The target was an HTH hxlR-type domain-containing protein: MEVISGKWKVLVLWALRDQARRFGDLRRQVPGVSEKVLIQQLRELEADGIVLRETYDEAPLRVEYSLTEDGLALELALRPLGAWGRGRLPVQASDAS

The starting antibody Fv, with heavy and light chains each numbered sequentially, was: VH: DVKLVESGGGLVKLGGSLKLSCAASGFDISLARLSWVRQTPEKRLELVAVILQGGDRTYYPDTVKGRFTISRDNAQNTLYLQMSSLKSEDTALYYCARTVHKPGQIIEYWGQGTTLTVSS VL: DVVMTQTPLSLPVSLGDQASISCRSSQSVVDDLGENMLHWYLQKPGQSPKLLIYKASNRASGVPDRFSGSGSGTDFTLKISRVEAEDLGVYFCSQVLTPLVTFGGGTKLEIK

The predicted pose of the binder on its target:
């Protein structure tokens, strides 16, 4: 379960590396994740100060997720590891950068 | 360390256009949440544009939507505000500002501001 | 847009007085983690605004303990227990629940 949690968090960081996303778009960028698991991962990342959830007063109401400054720094720090892993190991920690 | 220096303010006629610049140093603007905040002669503060960290997502209040555009040139570490269709109520001191996530999306760094005056 | 209403707009006081400033938002500023996403800034003459209180009740680094913030949801208060000359300026509340940050109209604290 923690390995799955770690896998999903890395994929979420990658999906948010260069833009804010609504939940549905984010889920499409994290193939195989269930809605329930993605919600849980986002809550944990938000509580850790890595992801920011913001609501925009529009019709309809829009909610988006983005990386905080700390989240962007963490994603950048993980890229060299992902590149090394993509060259040698299965992909879970090795998204394209 | 962190510095924000605005320039490009001046006197502009009603309906005119003007582009403000903000030279940033001490941090990478591509990773930062940046905004333009204006202060009217009555000392009221209004955020008129924000560009999100890690991308080009932007937001504007209705008072300026369609007339103002925030942008940045990451290679030159410079933030811009393009203003058009200027109105008398746009007369203000314009600050370039940086929001930091900790402790909670605070606007911690402000430039000295550059003044826009819109005349009839 | 979230409208922030500050009262009073002008607050004349004598040194040593207690001062109280109210801020009301047009909608809740509580995030999904239960935090009040409301800050207080002080702008002294000739300066840019500086953070005083973050998330309704937390003093920023270096802010004296005579400043306190309280409230939740839509109604917030900043109190100064004993006003000093260095406290003069314009106080702003601000909601930061959304990227379109909005400010109260400001409260000018001045010595009468």
């Amino acid at each position: 379960m923690e390995v799955i949690s770690g896998k999903w968090k890395v994929l979420v960081l990658w999906a948010l590396r260069d833009q804010a996303r609504r939940f549905g778009d984010l889920r499409r960028q994290v193939p195989g994740v269930s809605e329930k698991v993605l919600i849980q991962q986002l809550r944990e990342l938000e509580a850790d100060g890595i992801v920011l959830r913001e609501t925009y007063d529009e019709a309809p109401l829009r909610v988006e997720y983005s990386l905080t400054e700390d989240g962007l720094a963490l994603e950048l720090a993980l890229r060299p590891l992902g590149a090394w892993g993509r060259g040698r190991l299965p992909v879970q920690a090795s998204d394209a950068s | 360390d962190v510095k924000l220096v605005e320039s490009g303010g001046g006197l502009v006629k009603l309906g005119g256009s003007l582009k403000l610049s903000c030279a940033a140093s001490g941090f990478d603007i591509s990773l930062a949440r940046l905004s333009w905040v204006r202060q009217t002669p009555e000392k009221r503060l209004e955020l008129v544009a924000v560009i999100l960290q890690g991308g080009d997502r932007t937001y504007y209040p209705d008072t300026v939507k369609g007339r103002f555009t925030i942008s940045r040139d990451n290679a030159q570490n410079t933030l811009y505000l393009q203003m058009s269709s200027l109105k008398s109520e746009d007369t203000a001191l314009y600050y370039c500002a940086r929001t930091v996530h900790k402790p909670g999306q605070i606007i911690e760094y402000w430039g000295q501001g550059t003044t826009l005056t819109v005349s009839s | 847009d979230v409208v922030m209403t500050q009262t009073p707009l002008s607050l004349p006081v004598s040194l040593g007085d207690q001062a109280s400033i109210s801020c009301r938002s047009s909608q809740s500023v509580v995030d999904d983690l239960g935090e009040n996403m409301l800050h207080w800034y002080l702008q002294k003459p000739g300066q840019s605004p500086k953070l005083l209180i973050y998330k309704a009740s937390n003093r920023a680094s270096g802010v004296p303990d005579r400043f306190s913030g309280s409230g939740s949801g839509t109604d917030f208060t900043l109190k100064i227990s004993r006003v000093e000359a260095e406290d003069l300026g314009v106080y702003f509340c601000s909601q930061v629940l959304t990227p379109l940050v909005t400010f109260g109209g400001g409260t000018k604290l001045e010595i009468k």

Every structure and binding effect described here was predicted by computer, not measured.

## Candidate 1

We began with heavy Gly55→Asp, heavy Val100→Tyr and light Leu33→Tyr, which together were predicted to strengthen binding. Unlike valine, heavy Tyr100 reached target Asp70, lying against it and hydrogen-bonding to it. Light Tyr33 added a hydrogen bond to target Glu46. Tyrosine's long reach and hydroxyl plausibly suited these acidic sites, though no substitution was tested alone. This became the running best.

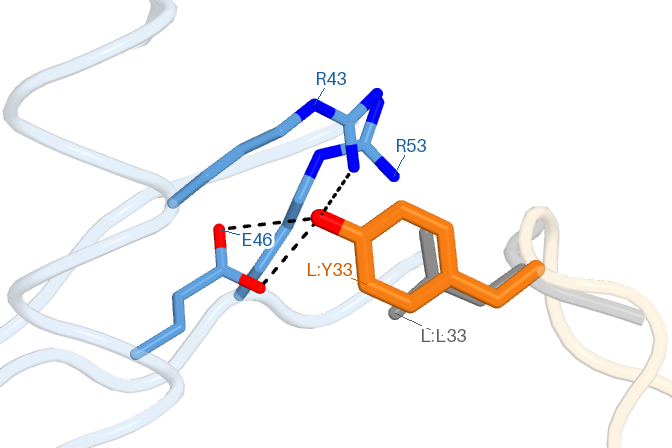
Light Leu33→Tyr, with the old side chain (gray) overlaid on the new (orange) beside target Arg43, Glu46 and Arg53 (blue). Dashes in these pictures mark polar contacts in a single prediction; the text goes by what most predictions agree on, which may be fewer bonds.

## Candidate 2

Next came heavy Tyr100→His, His101→Ser and Lys102→Arg, and predicted binding was reduced. The new histidine and serine hydrogen-bonded to target Glu69, where their predecessors had held target Asp70. Heavy Arg98 also lost its salt bridge to that glutamate, so this looked like a poor trade.

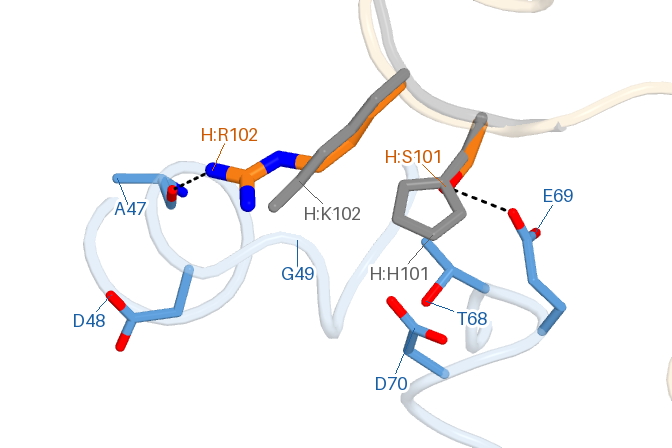
Heavy His101→Ser and Lys102→Arg near target Ala47, Glu69 and Asp70.

## Candidate 3

Heavy Gly54→Asn, Asp55→Tyr, Tyr100→Val and Lys102→Ile were predicted to weaken binding. Heavy Tyr55 hydrogen-bonded to the target backbone at Leu16 and Gln19, but heavy positions 100 and 101 lost their bonds to target Asp70. Apparently the gain did not cover the loss.

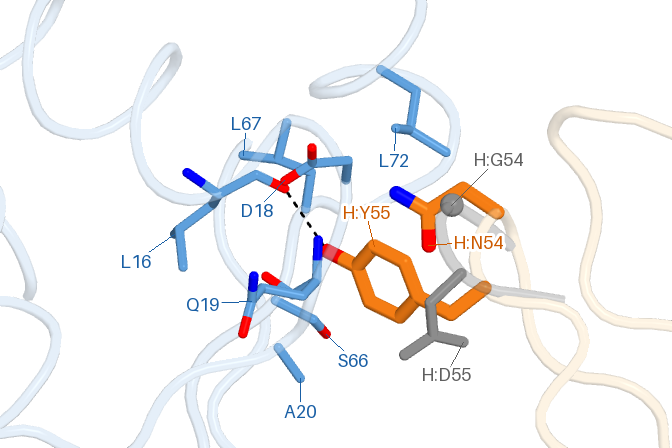
Heavy Asp55→Tyr and Gly54→Asn near target Leu16, Gln19 and Leu72.

## Candidate 4

With heavy Leu31→Tyr and light Asp32→Ala and Tyr33→Asn, predicted binding was greatly reduced. The leucine had rested on target Leu72, Ala73 and Leu76, and the aspartate had paired with target Arg53. Tyrosine may have been too large or polar for that greasy patch, but no reliable pose emerged to tell us.

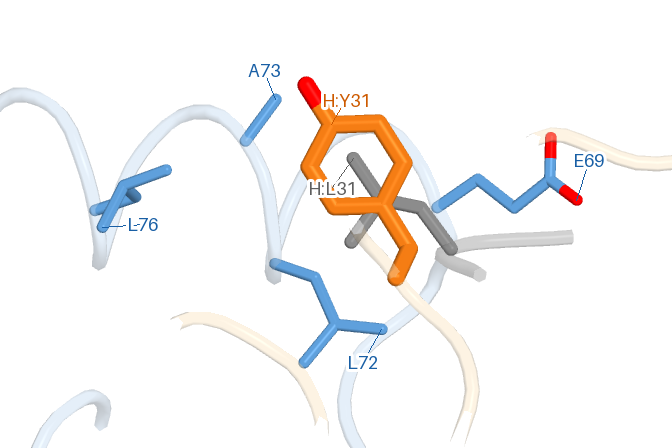
Heavy Leu31→Tyr beside target Leu72, Ala73 and Leu76.

## Candidate 5

Heavy Glu108→Trp came with light Val29→Leu and Asp31→Glu. Predicted binding improved, giving us a new running best. Of the three, only light Glu31 steadily touched the target, forming a salt bridge with its Arg53. Glutamate's extra carbon probably supplied the reach, although the other substitutions may have helped indirectly.

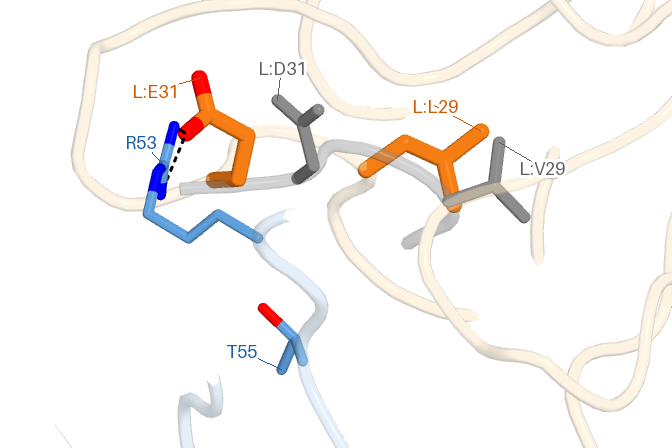
Light Asp31→Glu and Val29→Leu with target Arg53 and Thr55.

## Candidate 6

Heavy Tyr59→Phe and Pro103→Ala, with light Glu31→Pro and Tyr33→Pro, left predicted binding essentially unchanged. Phenylalanine still lay against target Tyr56, but the prolines gave up the salt bridge to target Arg53 and hydrogen bonds to target Glu46 and Arg53. The contacts did not explain why this cost so little. The running best stayed.

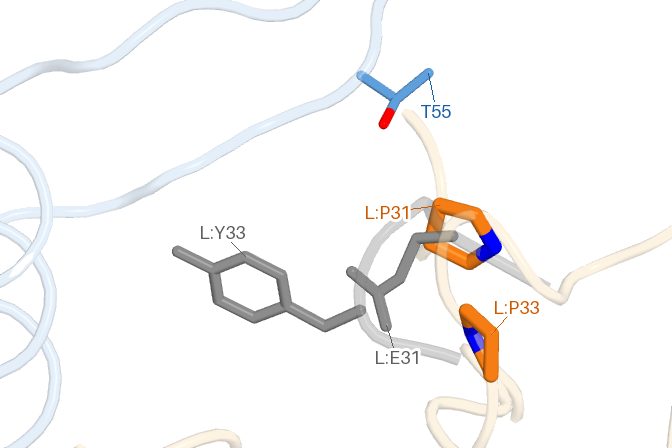
Light Tyr33→Pro and Glu31→Pro near target Thr55, with the old binder overlaid on the new pose.

## Candidate 7

Heavy Arg33→His, heavy Pro103→His and light Tyr33→Gln were predicted to weaken binding sharply. Heavy Arg33 had formed a salt bridge with target Glu54, which a shorter, mostly neutral histidine would struggle to keep. That remained an inference, since the binder could not be placed confidently.

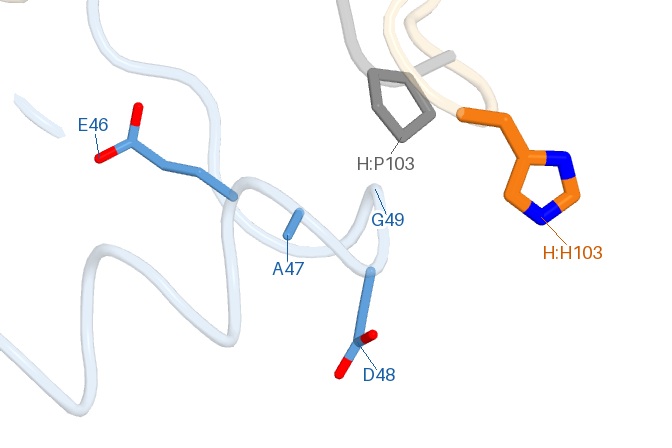
Heavy Pro103→His, overlaid on the earlier pose, near target Ala47 and Gly49.

## Candidate 8

After heavy Arg57→Ser, heavy Arg98→Gln and light Asp32→Pro, predicted binding was much reduced. The old side chains had paired with target Glu64, Glu69 and Arg53, respectively. The new pose was uncertain, but removing these complementary charges was a likely cause.

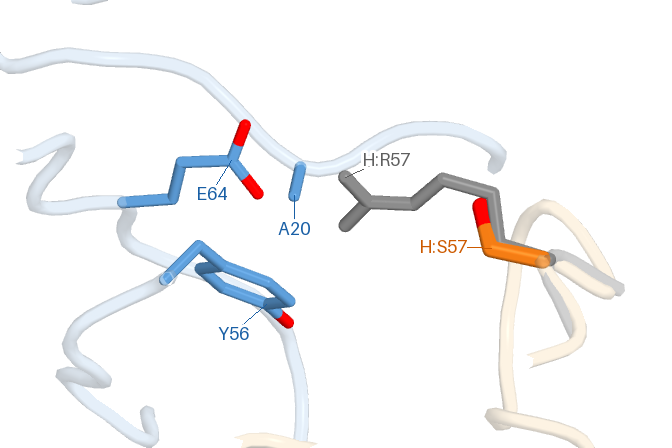
Heavy Arg57→Ser, overlaid on the earlier pose, near target Tyr56 and Glu64.

## Candidate 9

Then came heavy Phe27→Val, Gln53→Val and Pro103→Phe, with a large reduction in predicted binding. Heavy Val53 still touched target Leu72 but lacked the amide that had hydrogen-bonded to the backbone of target Leu67. That loss may have outweighed the new phenylalanine's added contact with target Asp48.

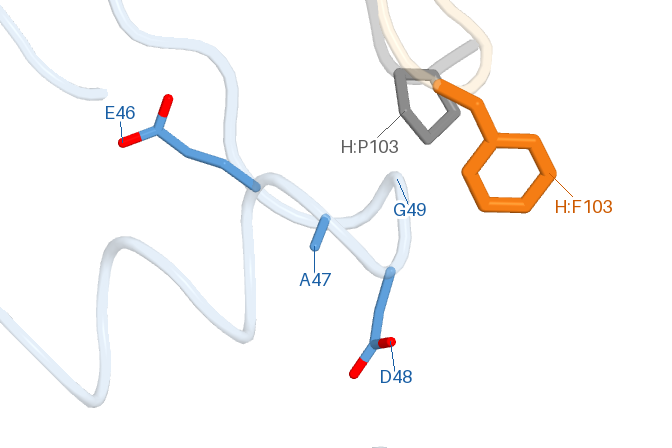
Heavy Pro103→Phe beside target Ala47, Asp48 and Gly49.

## Candidate 10

Heavy Arg57→Glu, Tyr100→Val and His101→Tyr, plus light Tyr33→Gln, were predicted to weaken binding severely. No dependable pose resulted. In the old arrangement, heavy Glu57 would have faced target Glu64, presumably turning attraction into repulsion, while valine could not replace tyrosine's bond to target Asp70.

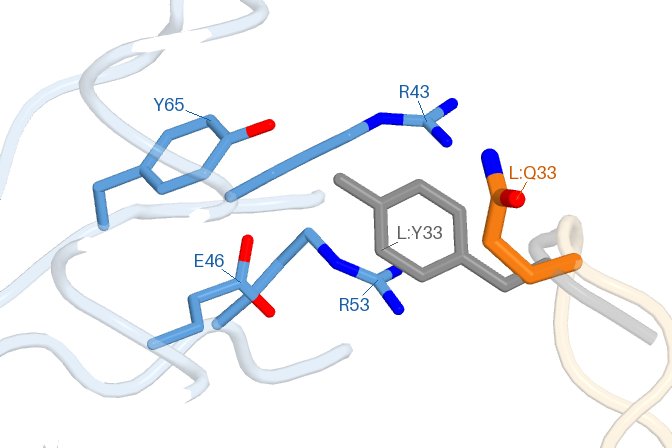
Light Tyr33→Gln, overlaid on the earlier pose, near target Glu46 and Arg53.

## Candidate 11

What about heavy Arg33→Lys, Leu52→Phe and Asp55→Asn? Predicted binding was greatly reduced. Lysine kept the salt bridge to target Glu54, while phenylalanine only grazed target Tyr56, where leucine had packed. Shape may have mattered alongside charge, but these modest shifts did not explain so large a drop.

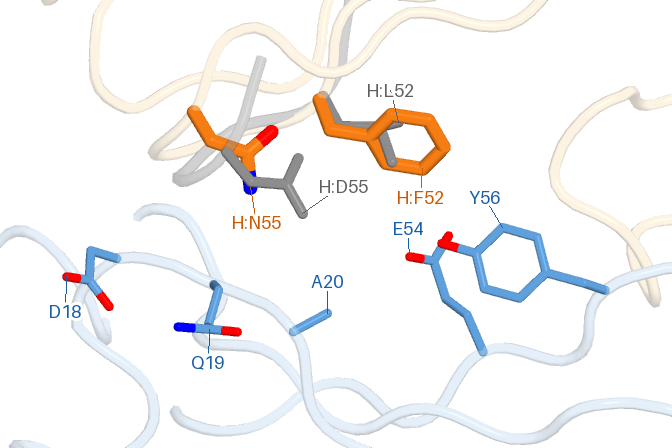
Heavy Asp55→Asn and Leu52→Phe near target Asp18, Gln19, Glu54 and Tyr56.

## Candidate 12

Heavy Arg98→Asn, heavy Tyr100→Ile and light Tyr33→Phe were predicted to weaken binding considerably. The salt bridge to target Glu69 disappeared, as did the tyrosines' hydrogen bonds to target Asp70, Glu46 and Arg53. Heavy Lys102 picked up a salt bridge to target Asp70, seemingly too little compensation.

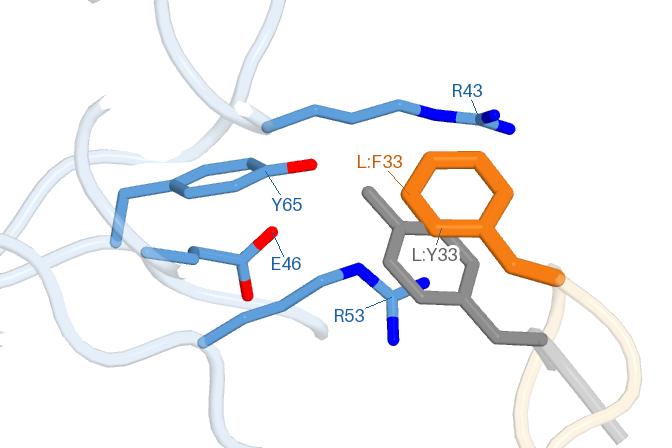
Light Tyr33→Phe beside target Glu46 and Arg53.

## Candidate 13

Here heavy Arg33→His and Pro103→Lys joined light Tyr33→Ser and Pro99→Gln, and predicted binding was sharply reduced. The arginine had paired with target Glu54, and the prolines had rested against target Ala47, Gly49 and Tyr56. Without a trustworthy pose, we could not tell which contacts survived.

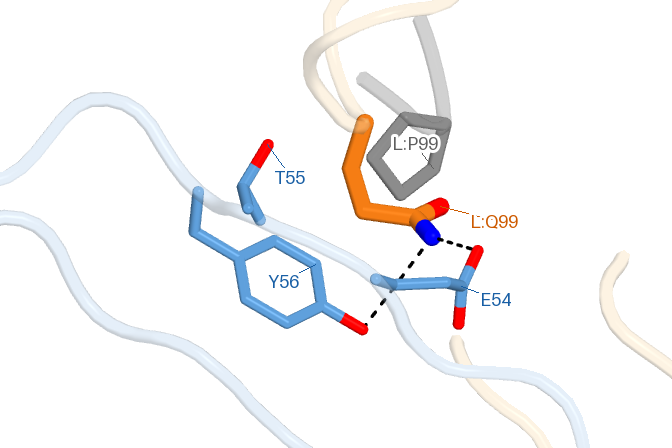
Light Pro99→Gln near target Glu54, Thr55 and Tyr56.

## Candidate 14

Together, heavy Gln53→Glu, heavy Arg57→Ser and light Tyr33→Arg were predicted to weaken binding greatly. Glutamate, lacking glutamine's hydrogen-bond donor, lost the backbone bond to target Leu67, and serine let go of target Tyr56 and Glu64. Light Arg33 paired with target Glu46, but nearby target Arg43 and Arg53 may have repelled it.

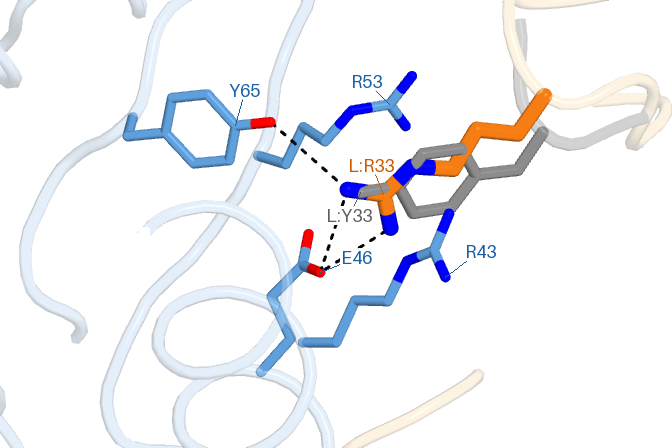
Light Tyr33→Arg among target Arg43, Glu46, Arg53 and Tyr65.

## Candidate 15

With heavy Leu31→Phe, heavy Pro103→Lys and light Thr98→Asp, predicted binding was reduced. Phenylalanine covered the same hydrophobic patch as leucine. Lysine, however, lost proline's fit against target Ala47 and Gly49, and aspartate brought negative charge near target Glu54 and Asp57. Either could have contributed.

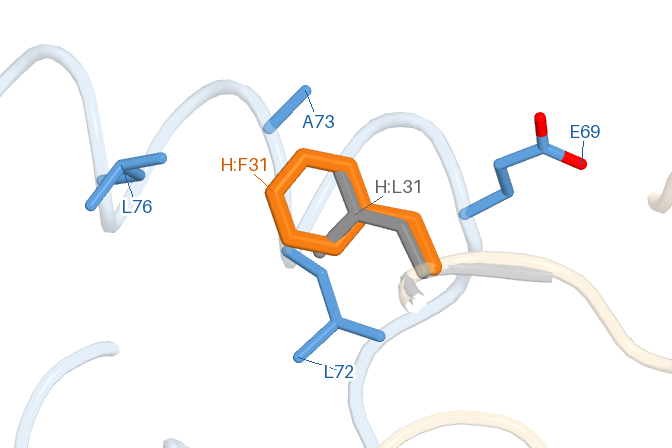
Heavy Leu31→Phe beside target Leu72, Ala73 and Leu76.

## Candidate 16

Heavy Ile29→Phe, Tyr59→Leu and Gln105→Tyr, with light Glu35→Asp, were predicted to strengthen binding. Heavy Leu59 merely brushed target Tyr56, where tyrosine had packed, and the other positions made no lasting target contact before or after. The contacts left the gain unexplained, but this became the running best.

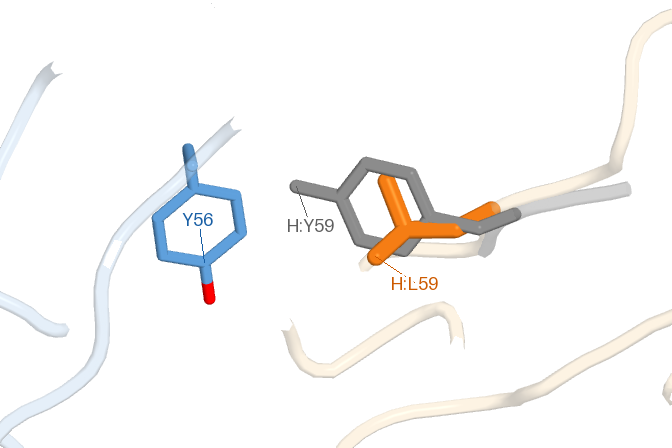
Heavy Tyr59→Leu beside target Tyr56.

## What the predictions favored

The best design overall combined candidates 1, 5 and 16, and its predicted binding was greatly improved over the start: VH: DVKLVESGGGLVKLGGSLKLSCAASGFDFSLARLSWVRQTPEKRLELVAVILQGDDRTLYPDTVKGRFTISRDNAQNTLYLQMSSLKSEDTALYYCARTYHKPGYIIWYWGQGTTLTVSS VL: DVVMTQTPLSLPVSLGDQASISCRSSQSLVEDYGDNMLHWYLQKPGQSPKLLIYKASNRASGVPDRFSGSGSGTDFTLKISRVEAEDLGVYFCSQVLTPLVTFGGGTKLEIK

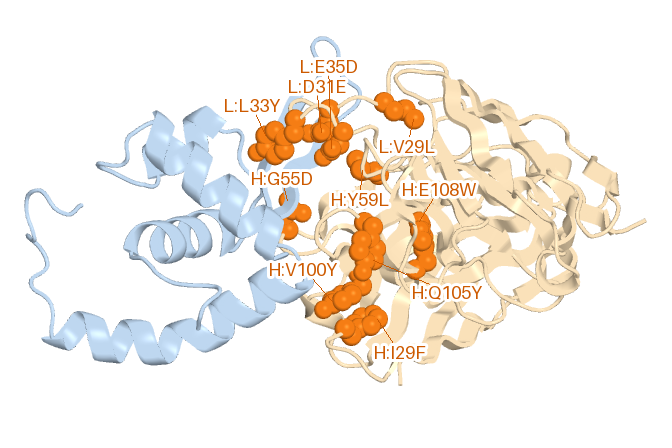
The final complex, with the target pale blue, the binder pale orange and the substituted side chains as orange spheres.

So what did this target want? Substitutions always came in groups, so we could only infer each position's role. The predictions favored arginines at heavy 33, 57 and 98, facing target Glu54, Glu64 and Glu69. They also favored hydrogen bonds from heavy Tyr100 to target Asp70 and from heavy Gln53 to the backbone of target Leu67. Heavy Leu31 suited the hydrophobic patch around target Leu72.

On the light chain, Glu31 and Tyr33 complemented target Arg53 and Glu46, though one candidate replaced both without predicted cost. Both candidates that replaced light Asp32 fared far worse.

Above all, the predictions argued against shortening, neutralizing or reversing the charge of those heavy arginines, and against giving up the hydrogen bonds of heavy Gln53 and Tyr100 for contacts elsewhere.